# Side-chain recognition between a minibinder and a DUF3558 protein

The target is a DUF3558 domain-containing protein from Streptosporangiales.

Target sequence: MNIIQRLAAMSVLPVAATLIAVPAQAAERPGCPTPSKSEAKRSYDSKIDQPPRGATAIKGVRVGYRPKGFTSGTVVVSKHDGITEYGYQWADNRDDVDPKHRLLWVRVVCWPAAKKLAQLKNAPFDLGVFSGDTKVAIRGGRKVLTQEADGALGTGRYAGWVERPGVVVTVLTSAPLVPQLGRVIAGIRL

Starting binder sequence: MKRKIRIGEIPDYGGQYRTEVYVDNSLFRVFINPQGRSYIIFTSKDRLTREERREIKRRLLEEIR

Predicted starting complex, target first:
């Protein structure tokens, strides 16, 4: 059972016509997108979306460009050691051992210690880490850490960056989608 | 000649099962869900054959079903 997210602070909205919803609205802006309780449960239950979600699949993250050809999607959540990993995987209907399978995984990670790109090399993530030969590159207008990722008999691509202190974004594509990685990254807004 | 596959513990991470898999001396991190969607994240210098990936997936699915 996953540890569920901080719930919205709705109990902090007492009587306050003069308190103005505006200050409470400002206090409700999250610094790092985290999954709701229902999203965490959906991940724990391994639910599959058919059809897959669109640009707002991850609450608080916009994925403005996605390659064509996906037939399903899955929310992926892990919480451990003060770190929250919240993402979504788009996939086609191919077996993942098929070298033509199409997979896109976008993840936001709330990691309070994250400040510099180089820290990703030793990041303590559960669902995927940079453990191979990494490079620093520009992709989609962002400075990223990147490396090869294993796909079925082919090479996918894994990339990550520190969006702002404490907030990391990662993207993984299977091999057929590697040419579109830059467009995906360019379309990501938090 | 087939390489030796050893699969570590398979803890449950919220409906995603992550484990360490050794193929001879190469370490792979593998995770899978009960619906059989799996992927292998990170090795930069070694790769799994299609047969090796299929066998790892089969063994993990048997363990978590």
């Amino acid at each position: 059972m996953n540890i569920i997210q901080r719930l919205a602070a709705m109990s902090v909205l007492p009587v306050a016509a003069t308190l103005i919803a505006v200050p409470a609205q400002a206090a409700e802006r999250p610094g790092c997108p985290t999954p709701s309780k229902s999203e965490a449960k959906r991940s724990y239950d391994s639910k599959i979306d058919q059809p897959p979600r669109g640009a707002t699949a991850i609450k608080g993250v916009r994925v403005g460009y996605r390659p064509k050809g996906f037939t399903s999607g899955t929310v992926v959540v892990s919480k451990h050691d003060g770190i929250t990993e919240y993402g979504y995987q788009w996939a086609d209907n191919r077996d993942d051992v098929d070298p033509k399978h199409r997979l896109l995984w976008v993840r936001v990670v709330c990691w309070p210690a994250a400040k510099k790109l180089a820290q990703l090399k030793n990041a303590p993530f559960d669902l995927g880490v940079f453990s191979g030969d990494t490079k620093v590159a520009i992709r989609g207008g962002r400075k990223v850490l990147t490396q090869e990722a294993d796909g079925a008999l082919g090479t996918g691509r894994y990339a990550g960056w520190v969006e702002r202190p404490g907030v990391v974004v990662t993207v993984l594509t299977s091999a057929p989608l590697v040419p579109q990685l830059g467009r995906v990254i360019a379309g990501i807004r938090l | 000649m087939k390489r030796k596959i050893r699969i570590g513990e398979i803890p449950d991470y919220g409906g995603q099962y992550r484990t360490e898999v050794y193929v001879d001396n190469s370490l792979f991190r593998v995770f899978i869900n009960p619906q059989g969607r799996s992927y292998i994240i990170f090795t930069s210098k070694d790769r799994l054959t299609r047969e090796e990936r299929r066998e790892i997936k089969r063994r993990l699915l048997e363990e978590i079903r």

All structures and binding outcomes described here are computed predictions, not measurements.

## The fourth strand and the loop leading into it

The first design carries F42K, in the binder's fourth strand, and the substitution is expected to help greatly. Phenylalanine rests against target G128 and Y158. With lysine the binder shifts, and K42 lies along target E148 and G151, forming a salt bridge to E148 and a backbone hydrogen bond to target S131. A flexible cation plausibly suits this acidic edge, although contacts change elsewhere too. This design becomes the parent, the base for further substitutions.

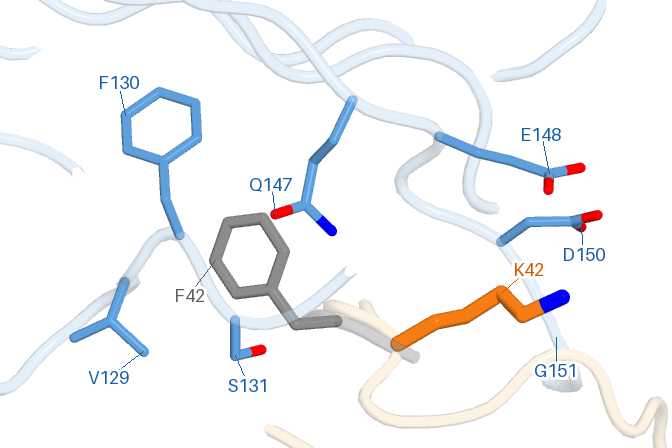
F42K near target S131, E148 and G151, with the old side chain in gray, the new one in orange and target residues in blue. In every panel, a dashed line is a polar contact in that particular model; a bond that most other predictions lack is treated as absent in the text.

Y39P, in the loop before that strand, is expected to hurt badly. The parent's tyrosine leans on target W105 and hydrogen-bonds to the backbone of target L127. Proline cannot supply that bond, which may be why the design has no reliably modelled binding position. The parent stays.

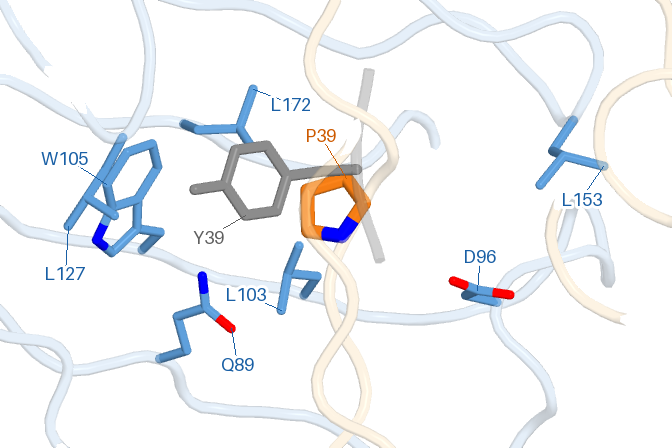
Y39P among target L103, W105, L127 and L172.

Next door, S38V is also expected to hurt a great deal. Serine hydrogen-bonds to target D96 through both its backbone and its hydroxyl, whereas valine only grazes it. The binder shifts, and its Y13, G15 and Q16 lose contacts, suggesting that this small polar residue helps position a distant loop. Serine is kept.

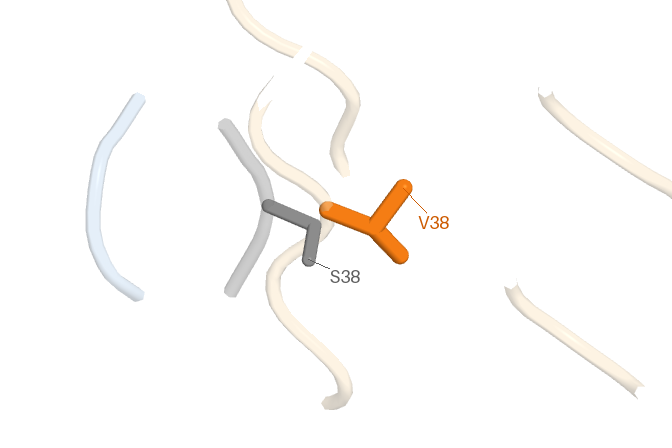
S38V, with the old binder laid onto the new pose and no target residue near enough to draw.

## The loop near the amino terminus

P11R, in an early loop of the binder, is expected to help. Neither residue holds a steady target contact in this comparison, so direct interactions do not explain the gain. Nearby, binder Y13 gains contact with target H80, and binder Q16 forms hydrogen bonds to target S43. Meanwhile binder G15 loses its bond to target S46, and binder Q16 and Y39 release target L127. Removing proline may let the loop settle differently. The parent now carries F42K+P11R.

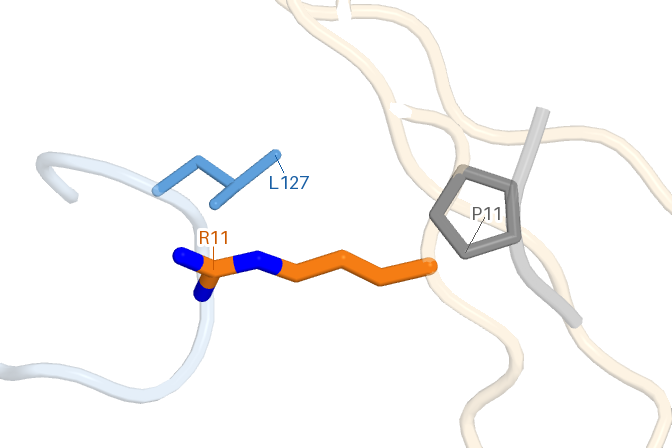
P11R beside target L127.

## The centre of the interface

On this parent, the loop substitution S38M is expected to hurt. Like valine, methionine gives up serine's hydrogen bonds to target D96 and hardly meets that residue; binder K42 also loses contact with target G151. Since a branched and a flexible nonpolar side chain both fare worse, the likely requirement is a small hydrogen-bond donor. S38 remains.

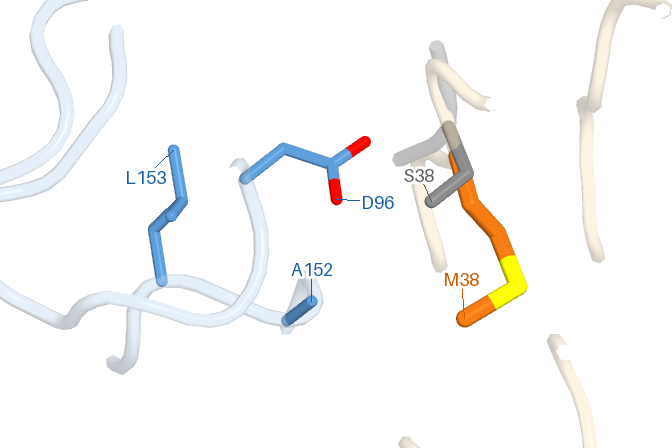
S38M with target D96, A152 and L153.

The prediction for I41S, in the fourth strand, is that it hurts. Isoleucine sits against the ring of target Y158, while serine instead hydrogen-bonds to the backbone of target G128. Binder R29 also loses its bond to target S131. The new polar contact apparently does not repay the lost hydrophobic one, and the substitution is dropped.

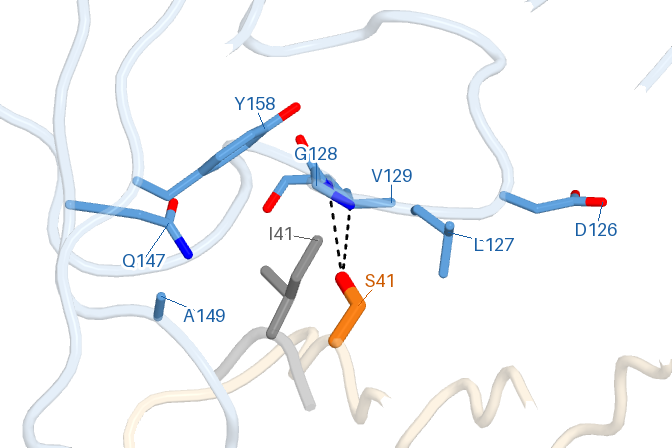
I41S near target G128, V129 and Y158.

K42R, one place along the strand, is expected to hurt. Arginine keeps the salt bridge to target E148 and touches target D150, but lacks the parent's backbone hydrogen bond to target Q147 and its contact with target G151. Charge alone seems insufficient: the broader guanidinium group may seat the strand less well. Lysine stays.

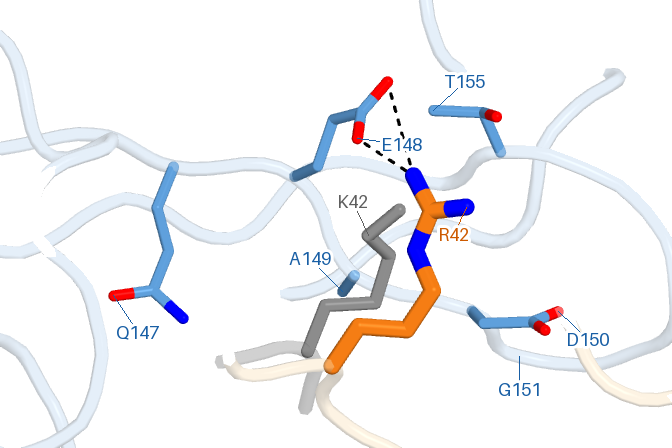
K42R alongside target Q147, E148, D150 and G151.

Y39P, now made on the F42K+P11R parent, is expected to help greatly. Here tyrosine contacts target W105 and L172, and proline keeps both while adding target L103. Other binder residues gain as well: Y13 meets target S78, R37 meets target L103, and R53 forms a salt bridge to target D96.

The earlier Y39P design differs from this one only in lacking P11R. With R11 present, the tyrosine has already lost its bond to target L127, so proline probably sacrifices less while fitting its compact ring into a hydrophobic patch. A substitution's value can thus depend on a residue far away in sequence. The parent becomes F42K+P11R+Y39P.

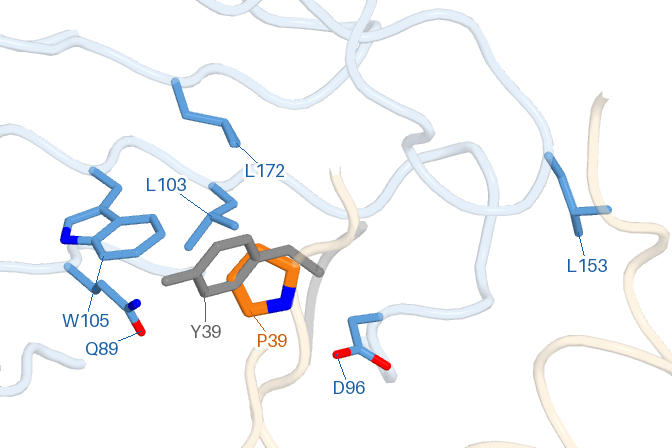
Y39P in the parent carrying R11, with target L103, W105 and L172.

## The early loop and the helix

Back in the early loop, Y13S is expected to hurt severely. Tyrosine lies against target S78 and H80 and hydrogen-bonds to target D126. Serine retains a hydroxyl but presumably lacks the reach and surface to span these residues, and no dependable complex is predicted. The parent is unchanged.

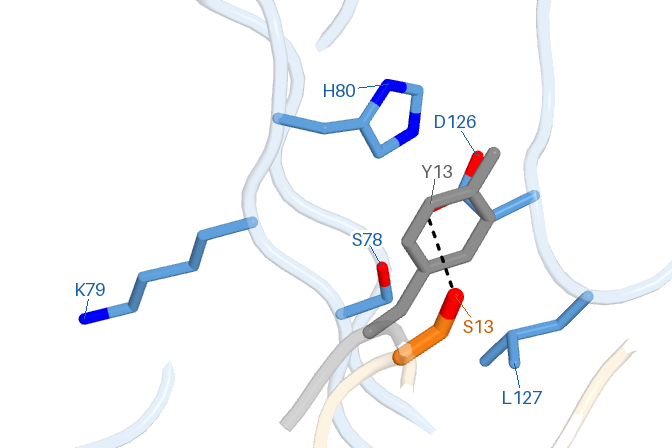
Y13S with target S78, H80 and D126.

In the helix, R53K is expected to hurt by a wide margin. Arginine contacts target D96, V97 and A152, engaging D96 through both a salt bridge and a hydrogen bond to its backbone. Lysine trades all this for a salt bridge to target D150, and binder Q16 and R18 lose hydrogen bonds elsewhere. The flat guanidinium group, with its several donors, appears to matter here, the reverse of the preference at binder position 42. R53 is retained.

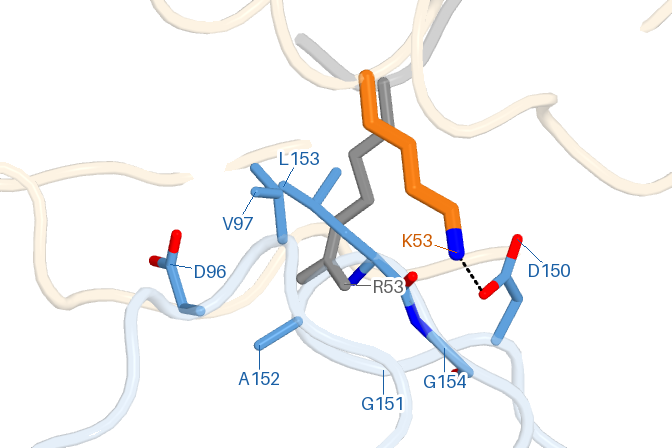
R53K among target D96, V97, D150 and A152.

## The fourth strand and its flanking loops

I40R, in the fourth strand, is expected to hurt heavily. Isoleucine rests on target D150, and their backbones share a hydrogen bond. Arginine could in principle keep that bond, yet the binder can no longer be placed with confidence. A long, charged side chain may disturb a strand geometry that β-branched isoleucine supports. I40 stays.

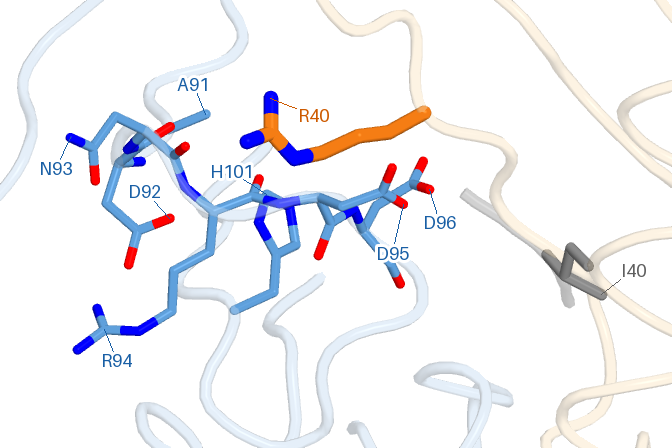
I40R laid onto the parent's pose, near target R94, D95 and D96.

The design with P34V, in the loop after the third strand, is likewise expected to hurt binding greatly. Proline only brushes target S46, so its contacts do not explain why the variant lacks a credible pose. Its ring may hold the loop in shape for neighbouring residues. The parent keeps it.

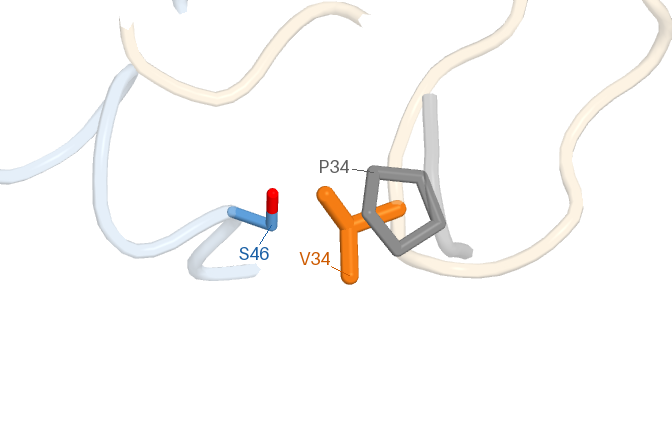
P34V beside target S46.

Further along that loop, R37G is expected to hurt sharply. Arginine lies against target L103, whereas glycine makes only a glancing contact with target D96. Binder P39 loses target W105, and binder R11 loses the salt bridge it makes to target D126 in this parent. Lost packing and added flexibility could both contribute. The substitution is set aside.

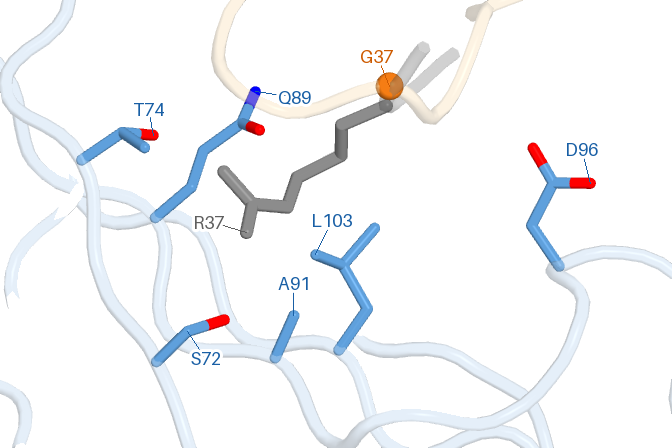
R37G with target S72, D96 and L103.

K45T, in the loop beyond the fourth strand, is expected to hurt a great deal. Lysine is only marginally in contact with target D133, yet threonine leaves the binder's placement uncertain. Longer-range attraction to the aspartate might matter, but the contacts do not account for so large an effect. K45 remains.

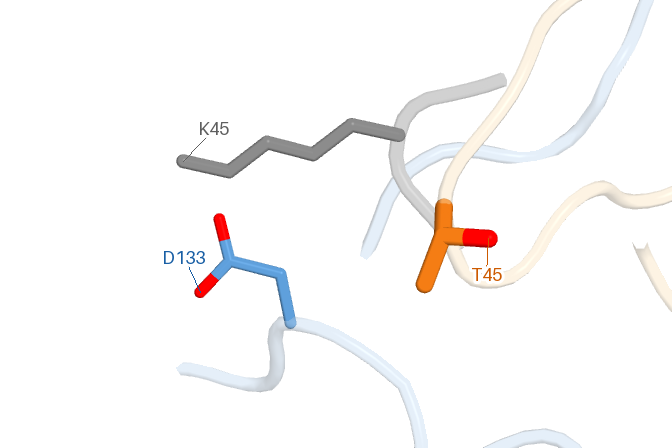
K45T laid onto the parent's pose, with target D133.

## The rims of the interface

In the early loop, G15F is expected to hurt badly. Glycine sits just within reach of target Y44 and S46, and with phenylalanine no convincing arrangement emerges. The ring may crowd the target, or the loop may need backbone angles that favor glycine. The parent stands.

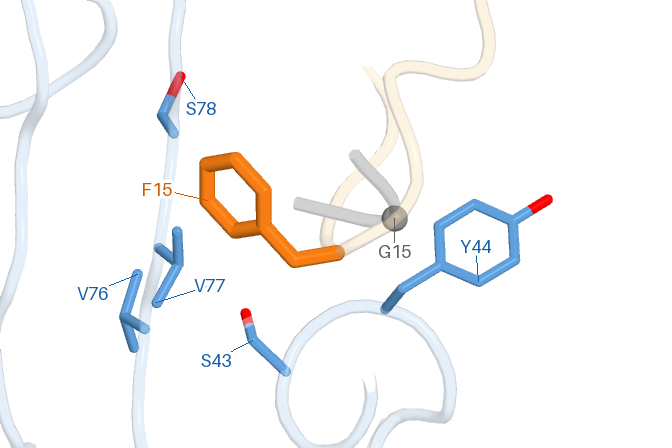
G15F near target S43, Y44 and V76.

K57M, in the helix, is expected to hurt greatly. Lysine forms salt bridges to target D95 and D96. Methionine is similar in length but uncharged, and the design has no well-defined bound position, which points to charge as the important property. Lysine is kept.

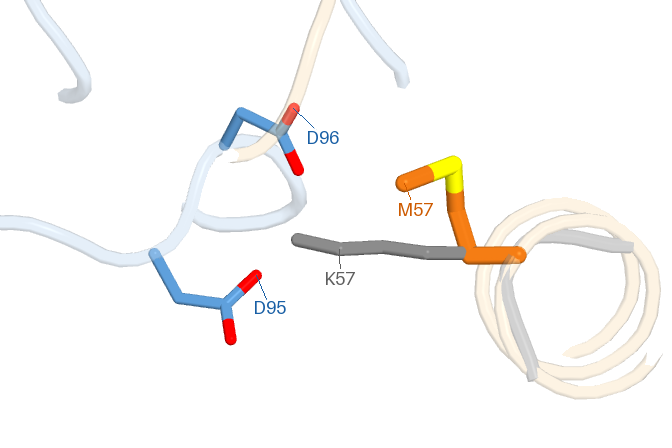
K57M with target D95 and D96.

## The interface as a whole

The best design carries P11R+Y39P+F42K and is predicted to bind far better than the starting binder, with a confidently modelled interface.

Final binder sequence: MKRKIRIGEIRDYGGQYRTEVYVDNSLFRVFINPQGRSPIIKTSKDRLTREERREIKRRLLEEIR

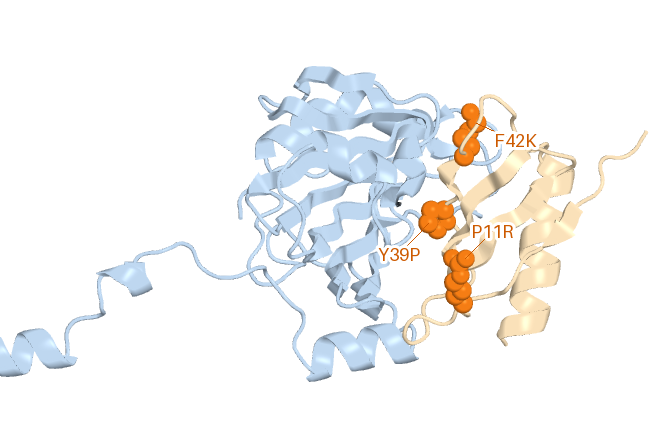
The whole final complex, with the target in pale blue, the binder in pale orange and the side chains from P11R+Y39P+F42K as orange spheres.

The predictions favor a binder that meets the target's acidic residues with particular cations. Binder K42 and R47 pair with target E148, R53 with target D96, K57 with target D95 and D96, and R11 with target D126. Lysine is preferred at position 42 and arginine at 53.

At the centre, they favor nonpolar side chains: binder P39, provided R11 is present, against target L103, W105 and L172, I41 against target Y158, and I40 where the backbone pairs with target D150. Around these, the binder does best with a small polar serine at 38, arginine at 37, and a tyrosine at 13 that reaches target H80 and D126.

The changes to avoid are swapping lysine and arginine at 42 or 53, removing the charge at 45 or 57, shortening residues 13, 37 or 41, making 38 nonpolar and placing arginine at 40. Binder G15 and P34 are also best retained, since even residues with little target contact can be important to the predicted complex.